# Tuning a minibinder against a bacterial Spx/MgsR regulator

The surface this binder covers is mostly polar: a run of loops and neighbouring helices, dotted with serines and threonines and flanked by lysines and arginines. It belongs to a bacterial RNA polymerase-binding regulatory protein of the Spx/MgsR family. All structures and binding effects here are model predictions, and none is an experimental finding.

The target sequence: MIVYYEYPSCSTCKKATKFLTDNGIEVKTINIKDNPPSKEELRQFIEKSGMPIKKFFNTSGQLYRDQKVKEQLETADFETALDILATSGMMMKRPILVTESNVINGFKAEQWEKELL

The starting design, a 77-residue minibinder: GIRIYRISREDFERMVEEVREENEEDDDIEDIIEEVYEMKRQSGGSEEVIITLDSEEDENKYNLISYYMDGFGERLN

Computed backbone of the complex, before any changes:
Amino acid sequence: MIVYYEYPSCSTCKKATKFLTDNGIEVKTINIKDNPPSKEELRQFIEKSGMPIKKFFNTSGQLYRDQKVKEQLETADFETALDILATSGMMMKRPILVTESNVINGFKAEQWEKELL
Amino acid sequence: GIRIYRISREDFERMVEEVREENEEDDDIEDIIEEVYEMKRQSGGSEEVIITLDSEEDENKYNLISYYMDGFGERLN
């Protein structure tokens, strides 16, 4: 089962959704604002992805900017960063694609081709 | 919602440079900038660029670019 976290008012997500539809890839679609991954799910996603936790933040988001998360992360350890990330689905970079073997985020056609095709 | 702005071609380039400089950690910033350049290209040979932002299309781009357009451009609606 492939799980796909997205947000409707996100042009990157719209591109990723079109890619999935155009290639006939079936996924469980989850609205990241309504049903965000839990803190423990985020921990597992980060580990599975091999990416630093910083890559999981919605850095262009209003919440990230309003709460000065960039400044907080300068001195945060992993657990503190994870707590900040888990406060809201709107703090999380989207889309998030969870496959059997990997977790990737954002949308780049070449990357998604390698992962899914 | 929808916001429509106009901006001179010179101020457009200044705005984009400031956006890039202030948001260099944002992995999506170059994608956002490219979408904004597409709007410049759609303005053709006009001396002014029309920027249209739609929060239903992309909420992050809407909020971010509006912030800079309020300083560099003129809101038409």

The binder meets the target in two main places. The stretch from D26 to D28, where a loop enters its second helix, reaches target K55, T59, S60 and K93. The stretch from E56 to N60, where another loop enters its third helix, lies against target Y7, S9, S11, K14, N58 and S60.

Each mutant is made from the template, meaning the best design so far, and compared with it. Mutations always refer to binder positions.

## The third helix and its entry loop

The L64A variant looks like a far worse binder than the template in the predictions. Binder L64, in the third helix, only grazes target R65, yet with alanine there the model finds no reliable way to place the binder. So faint a contact hardly explains the loss. The leucine's bulk may help hold the helix in position.

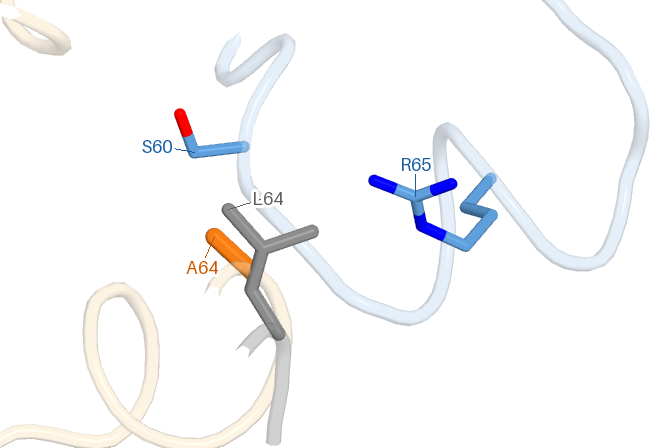
L64A beside target S60 and R65, with the old side chain in gray, the new one in orange and target residues in blue. Here and below, any dashes link polar atoms that lie close in one sampled model; the discussion ignores those that don't recur across predictions.

E57R is evaluated next, and the predicted call is strongly unfavorable. Binder E57 sits in the entry loop, where its backbone hydrogen-bonds to the backbone of target S11 and to K14. The mutant has no dependable bound structure. Arginine could in principle make the same backbone bonds, so the likelier trouble is a positive charge next to target K14.

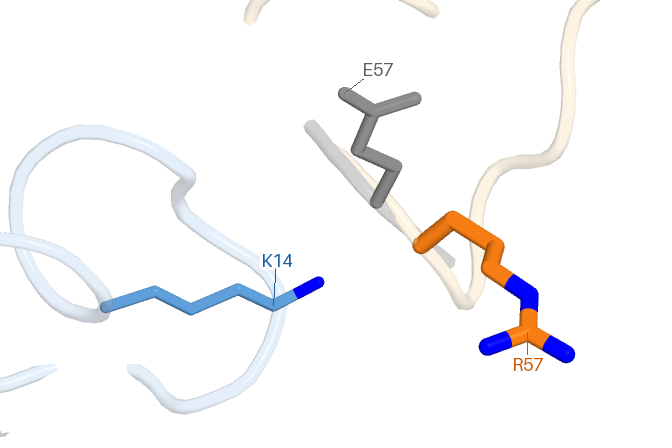
E57R beside target K14.

As a variant of the template, N60D is predicted to be a stronger binder. Near the start of the third helix, binder N60 hydrogen-bonds to target N58 and S60. Aspartate keeps the bond to N58, rests against S60 and G61 without the S60 hydrogen bond, and adds a salt bridge to target R94. Elsewhere, binder E25 pairs with target K70.

Asparagine and aspartate are nearly the same shape, so the gain plausibly comes from putting a negative charge within reach of the arginine. N60D joins the template.

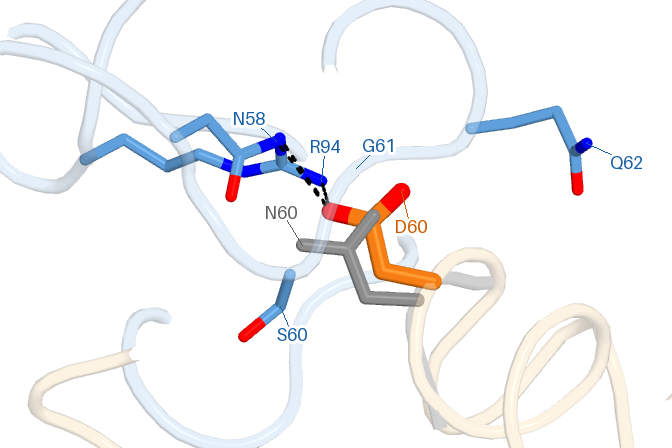
N60D among target N58, S60, G61, Q62 and R94.

Relative to this new template, N63G makes an about equivalent binder in the model. Position 63 of the third helix just brushes target Q62 and R65, whether it holds asparagine or glycine. The side chain seems to contribute little, and the template keeps N63.

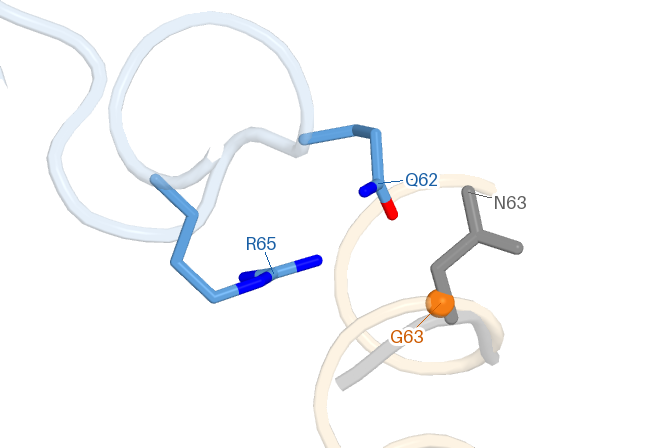
N63G near target Q62 and R65.

The E56H variant is expected to bind less well than the template. This loop position hydrogen-bonds to target K14 through its backbone, and histidine preserves that bond. Farther away, binder D26 loses its hydrogen bond to target S60. The local contacts do not explain the drop, though giving up a negative charge near a lysine may play a part.

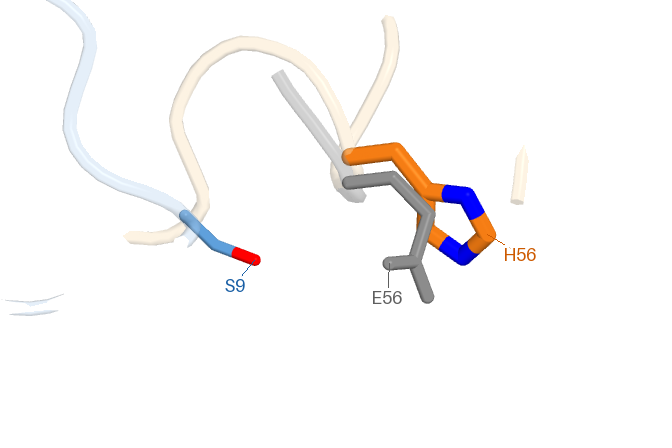
E56H beside target S9.

For D58L, the computed verdict on binding is strongly unfavorable. Binder D58, the last residue of the loop, nestles against target C10 and S11 and hydrogen-bonds to both the backbone and the side chain of S11. With leucine, no convincing complex forms in the model. Leucine is of roughly similar size, but its side chain cannot make hydrogen bonds, which probably leaves the target's polar groups without a partner.

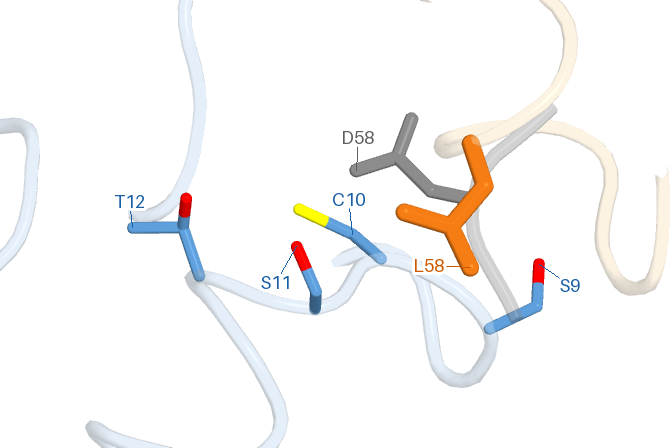
D58L against target S9, C10, S11 and T12.

L64E is modelled as a much weaker binder. In the current template, binder L64 leans on target R65, so a glutamate might seem a natural salt-bridge partner. Instead, the binder's placement becomes uncertain. A nearby arginine is apparently not enough to make up for removing a hydrophobic side chain here.

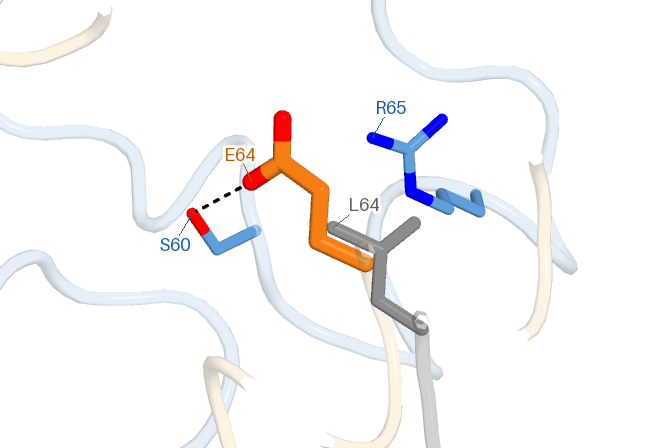
L64E beside target S60 and R65.

Compared with the template, D58A gives a far poorer predicted binder. Alanine removes the carboxylate that engages target S11, and the model cannot settle on a bound arrangement. Since a small nonpolar residue fares as badly as leucine, crowding is an unlikely explanation. Both results point to the aspartate's polar contacts.

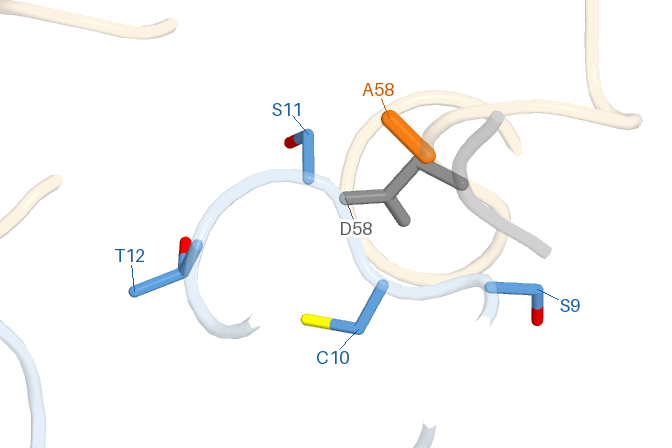
D58A against target S9, C10, S11 and T12.

The L64Q variant comes out of the prediction looking much worse than the template. Glutamine replaces the leucine lying against target R65, and again there is no trustworthy complex. Glutamine is neutral, so charge alone cannot account for the losses at binder position 64. Taken together, alanine, glutamate and glutamine suggest a need for both size and hydrophobicity.

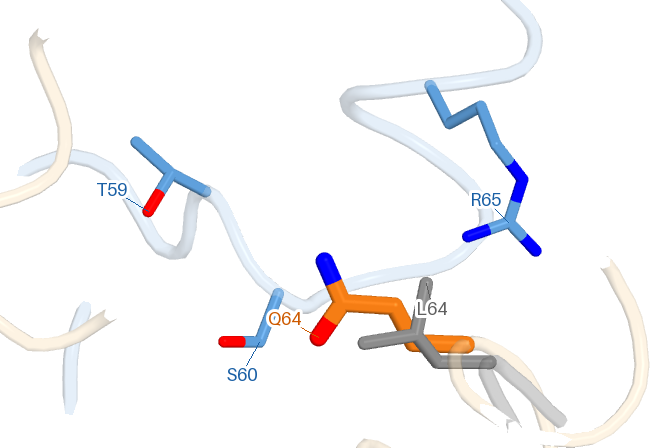
L64Q near target T59, S60 and R65.

The predicted effect of E59D on binding is unfavorable. Binder E59 opens the third helix, lying against target Y7 and hydrogen-bonding to it, while its backbone bonds to that of target S9. Aspartate, one carbon shorter, gives up these contacts and bonds to target S11 instead.

The change spreads. Binder E22 gains a backbone bond to target K70, D28 pairs with target K108, and E56 moves against target S9. Meanwhile, binder E25 loses its salt bridge to K70, D26 lifts off target T59, and E56 loses its bond to target K14. The charge is unchanged, so reach appears to matter.

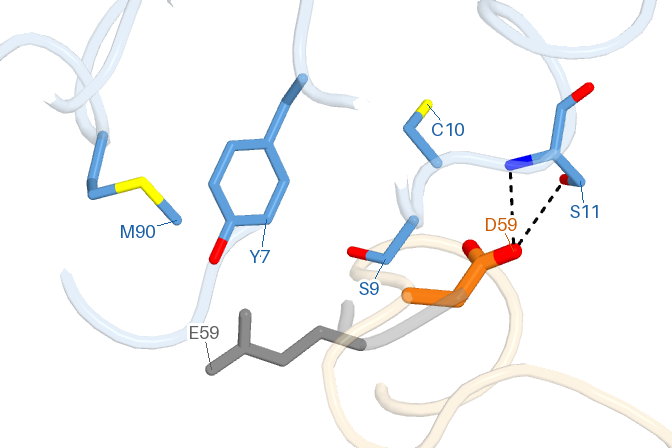
E59D among target Y7, S9, C10, S11 and M90.

As a variant of the template, D60R is computed to bind far more weakly. Binder D60 bonds to target N58, sits against S60 and G61, and pairs with R94. The arginine mutant cannot be placed with any confidence. A long, positive side chain probably both crowds this spot and repels R94, which fits the earlier benefit of a small acid.

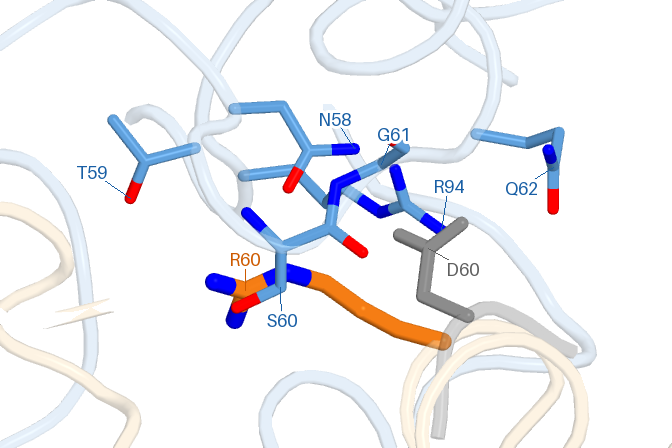
D60R, laid onto the earlier design's pose, among target N58, T59, S60, G61, Q62 and R94.

Relative to the template, E59Y makes a poorer binder in the model. Tyrosine keeps the backbone bond to target S9 and finds a contact with target M90, but loses glutamate's hold on target Y7. Both replacements at binder position 59 let go of Y7, suggesting that this contact is worth more than what either gains.

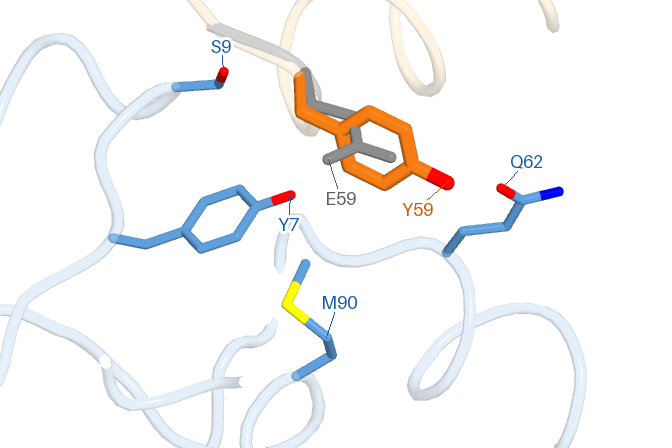
E59Y among target Y7, S9, Q62 and M90.

## The loop before the second helix, and the face of the third

The double mutant E25D with D26N looks like a better binder than the template, going by the prediction. Binder E25 lies against target T59 and K70 and forms a salt bridge with K70. The shorter D25 still touches K70, but trades the bridge and the T59 contact for a snug, hydrogen-bonded fit against target Y64.

Binder N26 keeps the hydrogen bonds that D26 makes to target T59 and S60, though it no longer sits so closely against S60. Binder D27 also loses its salt bridge to target K93. The new Y64 contact may help, as may thinning out a crowded run of acids, but this mutant cannot divide the credit. Both mutations enter the template.

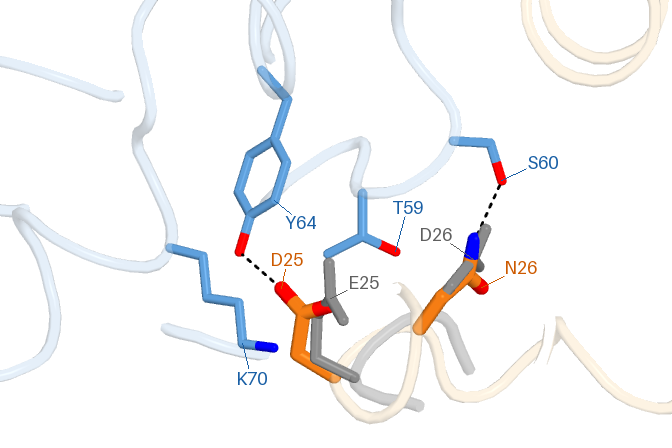
E25D and D26N with target T59, S60, Y64 and K70.

L64M receives a favorable call for predicted binding. In this template, binder L64 only skims target S60 and R65, while methionine settles against R65. It keeps the hydrophobic bulk that alanine, glutamate and glutamine lack, and its flexible, unbranched chain may fit better alongside the arginine. L64M is carried forward.

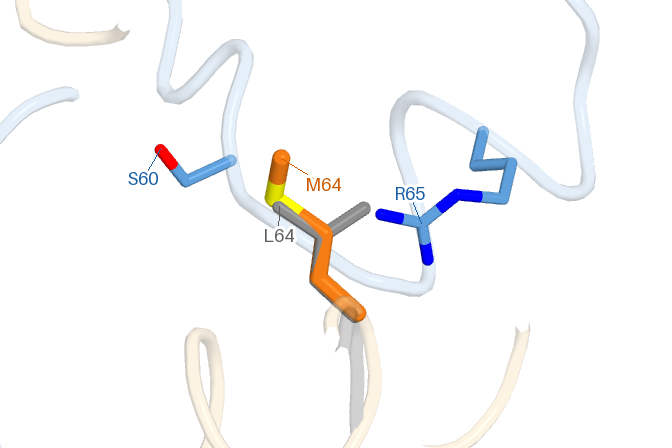
L64M beside target S60 and R65.

Combining N26D and K61Y yields a much weaker predicted binder. Aspartate at binder position 26 keeps its contacts with target T59 but loses the hydrogen bond to S60. In the third helix, binder K61 hydrogen-bonds to target S11, whereas tyrosine drops that bond and lies against target S60. Binder E35 gains a salt bridge to target K15. Either mutation could be responsible for the decline.

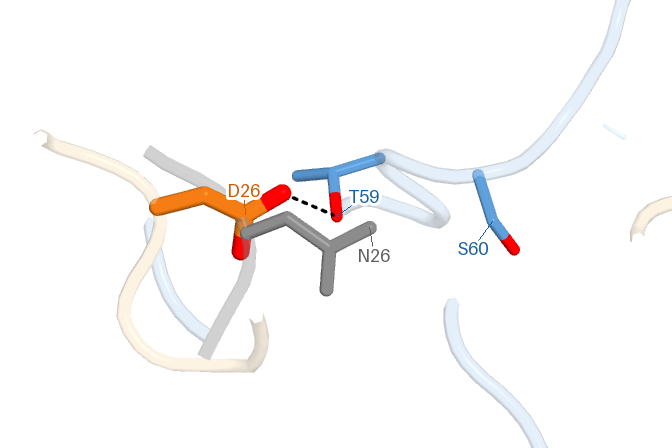
N26D beside target T59 and S60.

On its own, K61Y makes a poorer binder than the template in the model. The ring makes only glancing contact with target S11, T12 and S60, and the lysine's hydrogen bond to S11 is gone. Binder E35 again pairs with target K15, evidently without making up the difference. A slender hydrogen-bond donor seems to suit this spot better than an aromatic ring.

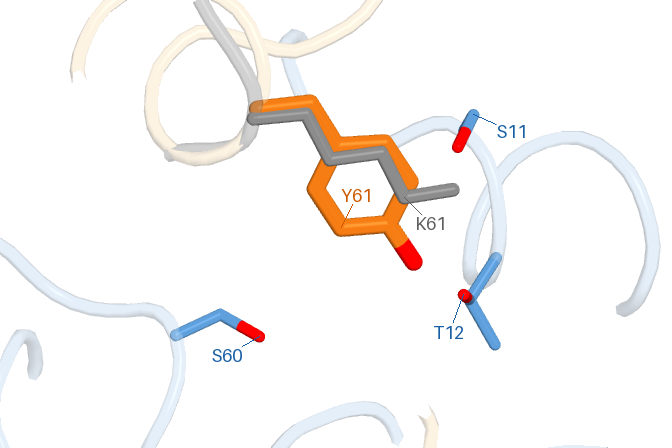
K61Y near target S11, T12 and S60.

The variant carrying S55I and K61Y is expected to bind far worse than the template. Binder position 55, in the loop before the third helix, is only just in contact with target S9 as either serine or isoleucine. Y61 lies against target S60 with no bond to S11, and binder E57 also loses its backbone bond to S11.

The drop is larger than for K61Y alone, so the branched isoleucine may disturb the loop. However, S55I is not tested separately.

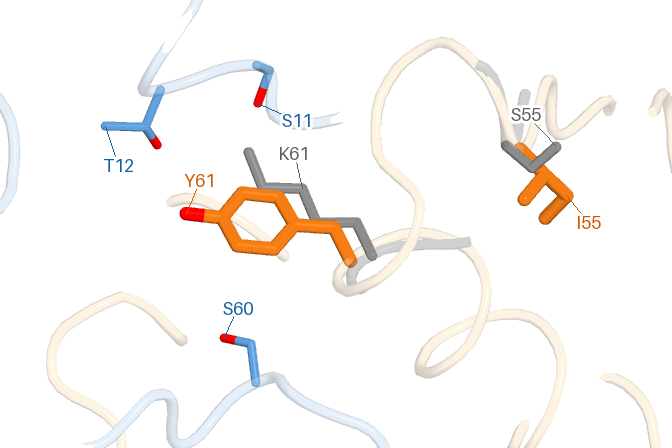
K61Y and S55I, with target S11, T12 and S60.

N26D by itself is judged strongly unfavorable for predicted binding. The aspartate holds on to target T59 but loses the hydrogen bond to S60. New contacts do not rescue it: binder D25 pairs with target K70, and binder E35 reaches target S11 and K15.

This mutation is therefore enough to produce a large loss without K61Y. Aspartate does bond to S60 in earlier templates, so context seems to matter. Between binder D25 and D27, a neutral amide may sit more comfortably than another negative charge.

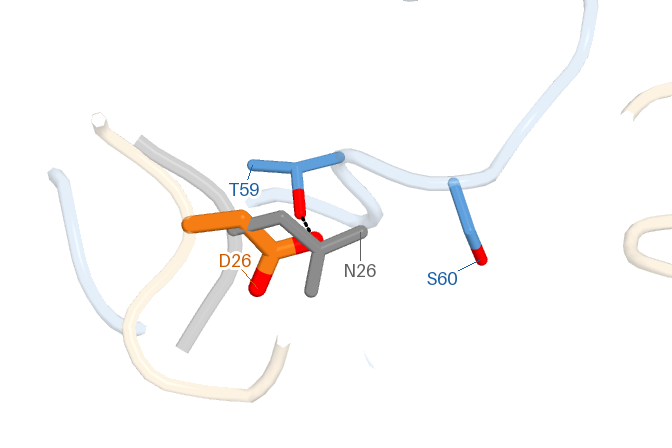
N26D beside target T59 and S60.

## Farther along the third helix

As a variant of the template, G71F is a much weaker binder by prediction. Neither glycine nor phenylalanine at this binder position makes lasting contact with the target, so any effect is presumably indirect. Binder M64 gains contact with target S60 and binder Y67 with target R65, while binder D28 and D31 lose their salt bridges to target K93 and K108. The bulky ring may shift how the binder's helices fit together.

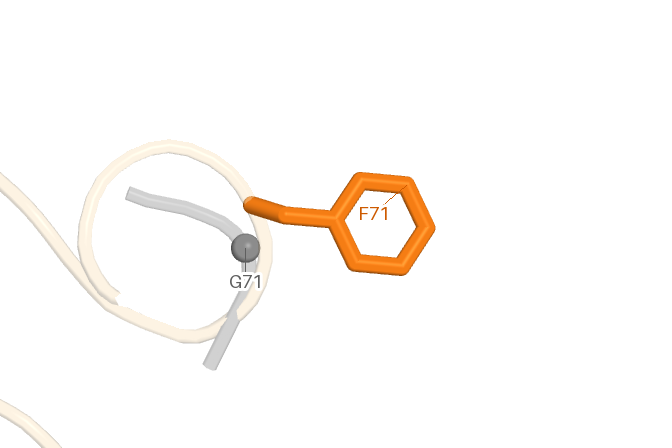
G71F, with no target residue close enough to be drawn.

## The whole interface

The best design carries E25D, D26N, N60D and L64M. It is predicted to bind far better than the starting design, and the model is confident in its interface.

Its sequence: GIRIYRISREDFERMVEEVREENEDNDDIEDIIEEVYEMKRQSGGSEEVIITLDSEEDEDKYNMISYYMDGFGERLN

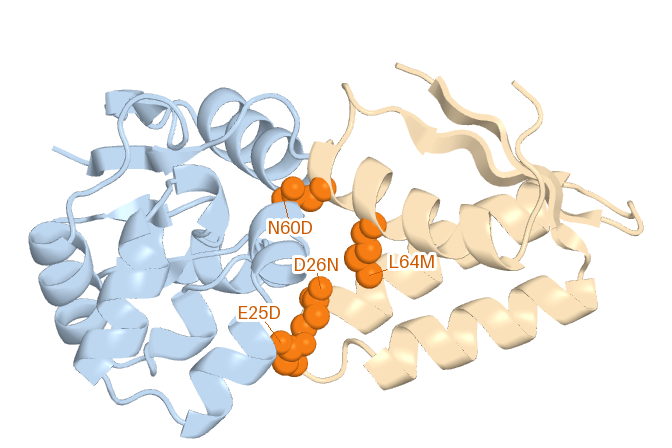
The final complex, with the target in pale blue, the binder in pale orange and side chains that differ from the start as orange spheres.

The predictions favor a binder that meets this target with precisely placed acids and hydrogen bonds. At the center, binder D58 engages target S11, E59 has the length to reach target Y7, and D60 pairs with target R94. Binder E56 and E57 present their backbones to target K14, with E57 adding a salt bridge, and binder K61 offers a hydrogen bond to target S11.

In the other loop, the favored pair is binder D25 against target Y64 and a neutral N26 bonding to target T59 and S60. Binder D27, D28 and D31 pair with target K55, K93 and K108 respectively, although none is tested by mutation. Binder position 64 wants a sizeable hydrophobic side chain beside target R65, with methionine the best of those tried, while position 63 tolerates glycine.

The predictions argue against arginine at binder positions 57 and 60, histidine at 56, nonpolar residues at 58, aspartate or tyrosine at 59, and small or polar residues at 64. They also disfavor aromatic rings at 61 and 71. Even on this lysine-rich surface, more negative charge is not always preferred: next to D25, position 26 is best left as asparagine.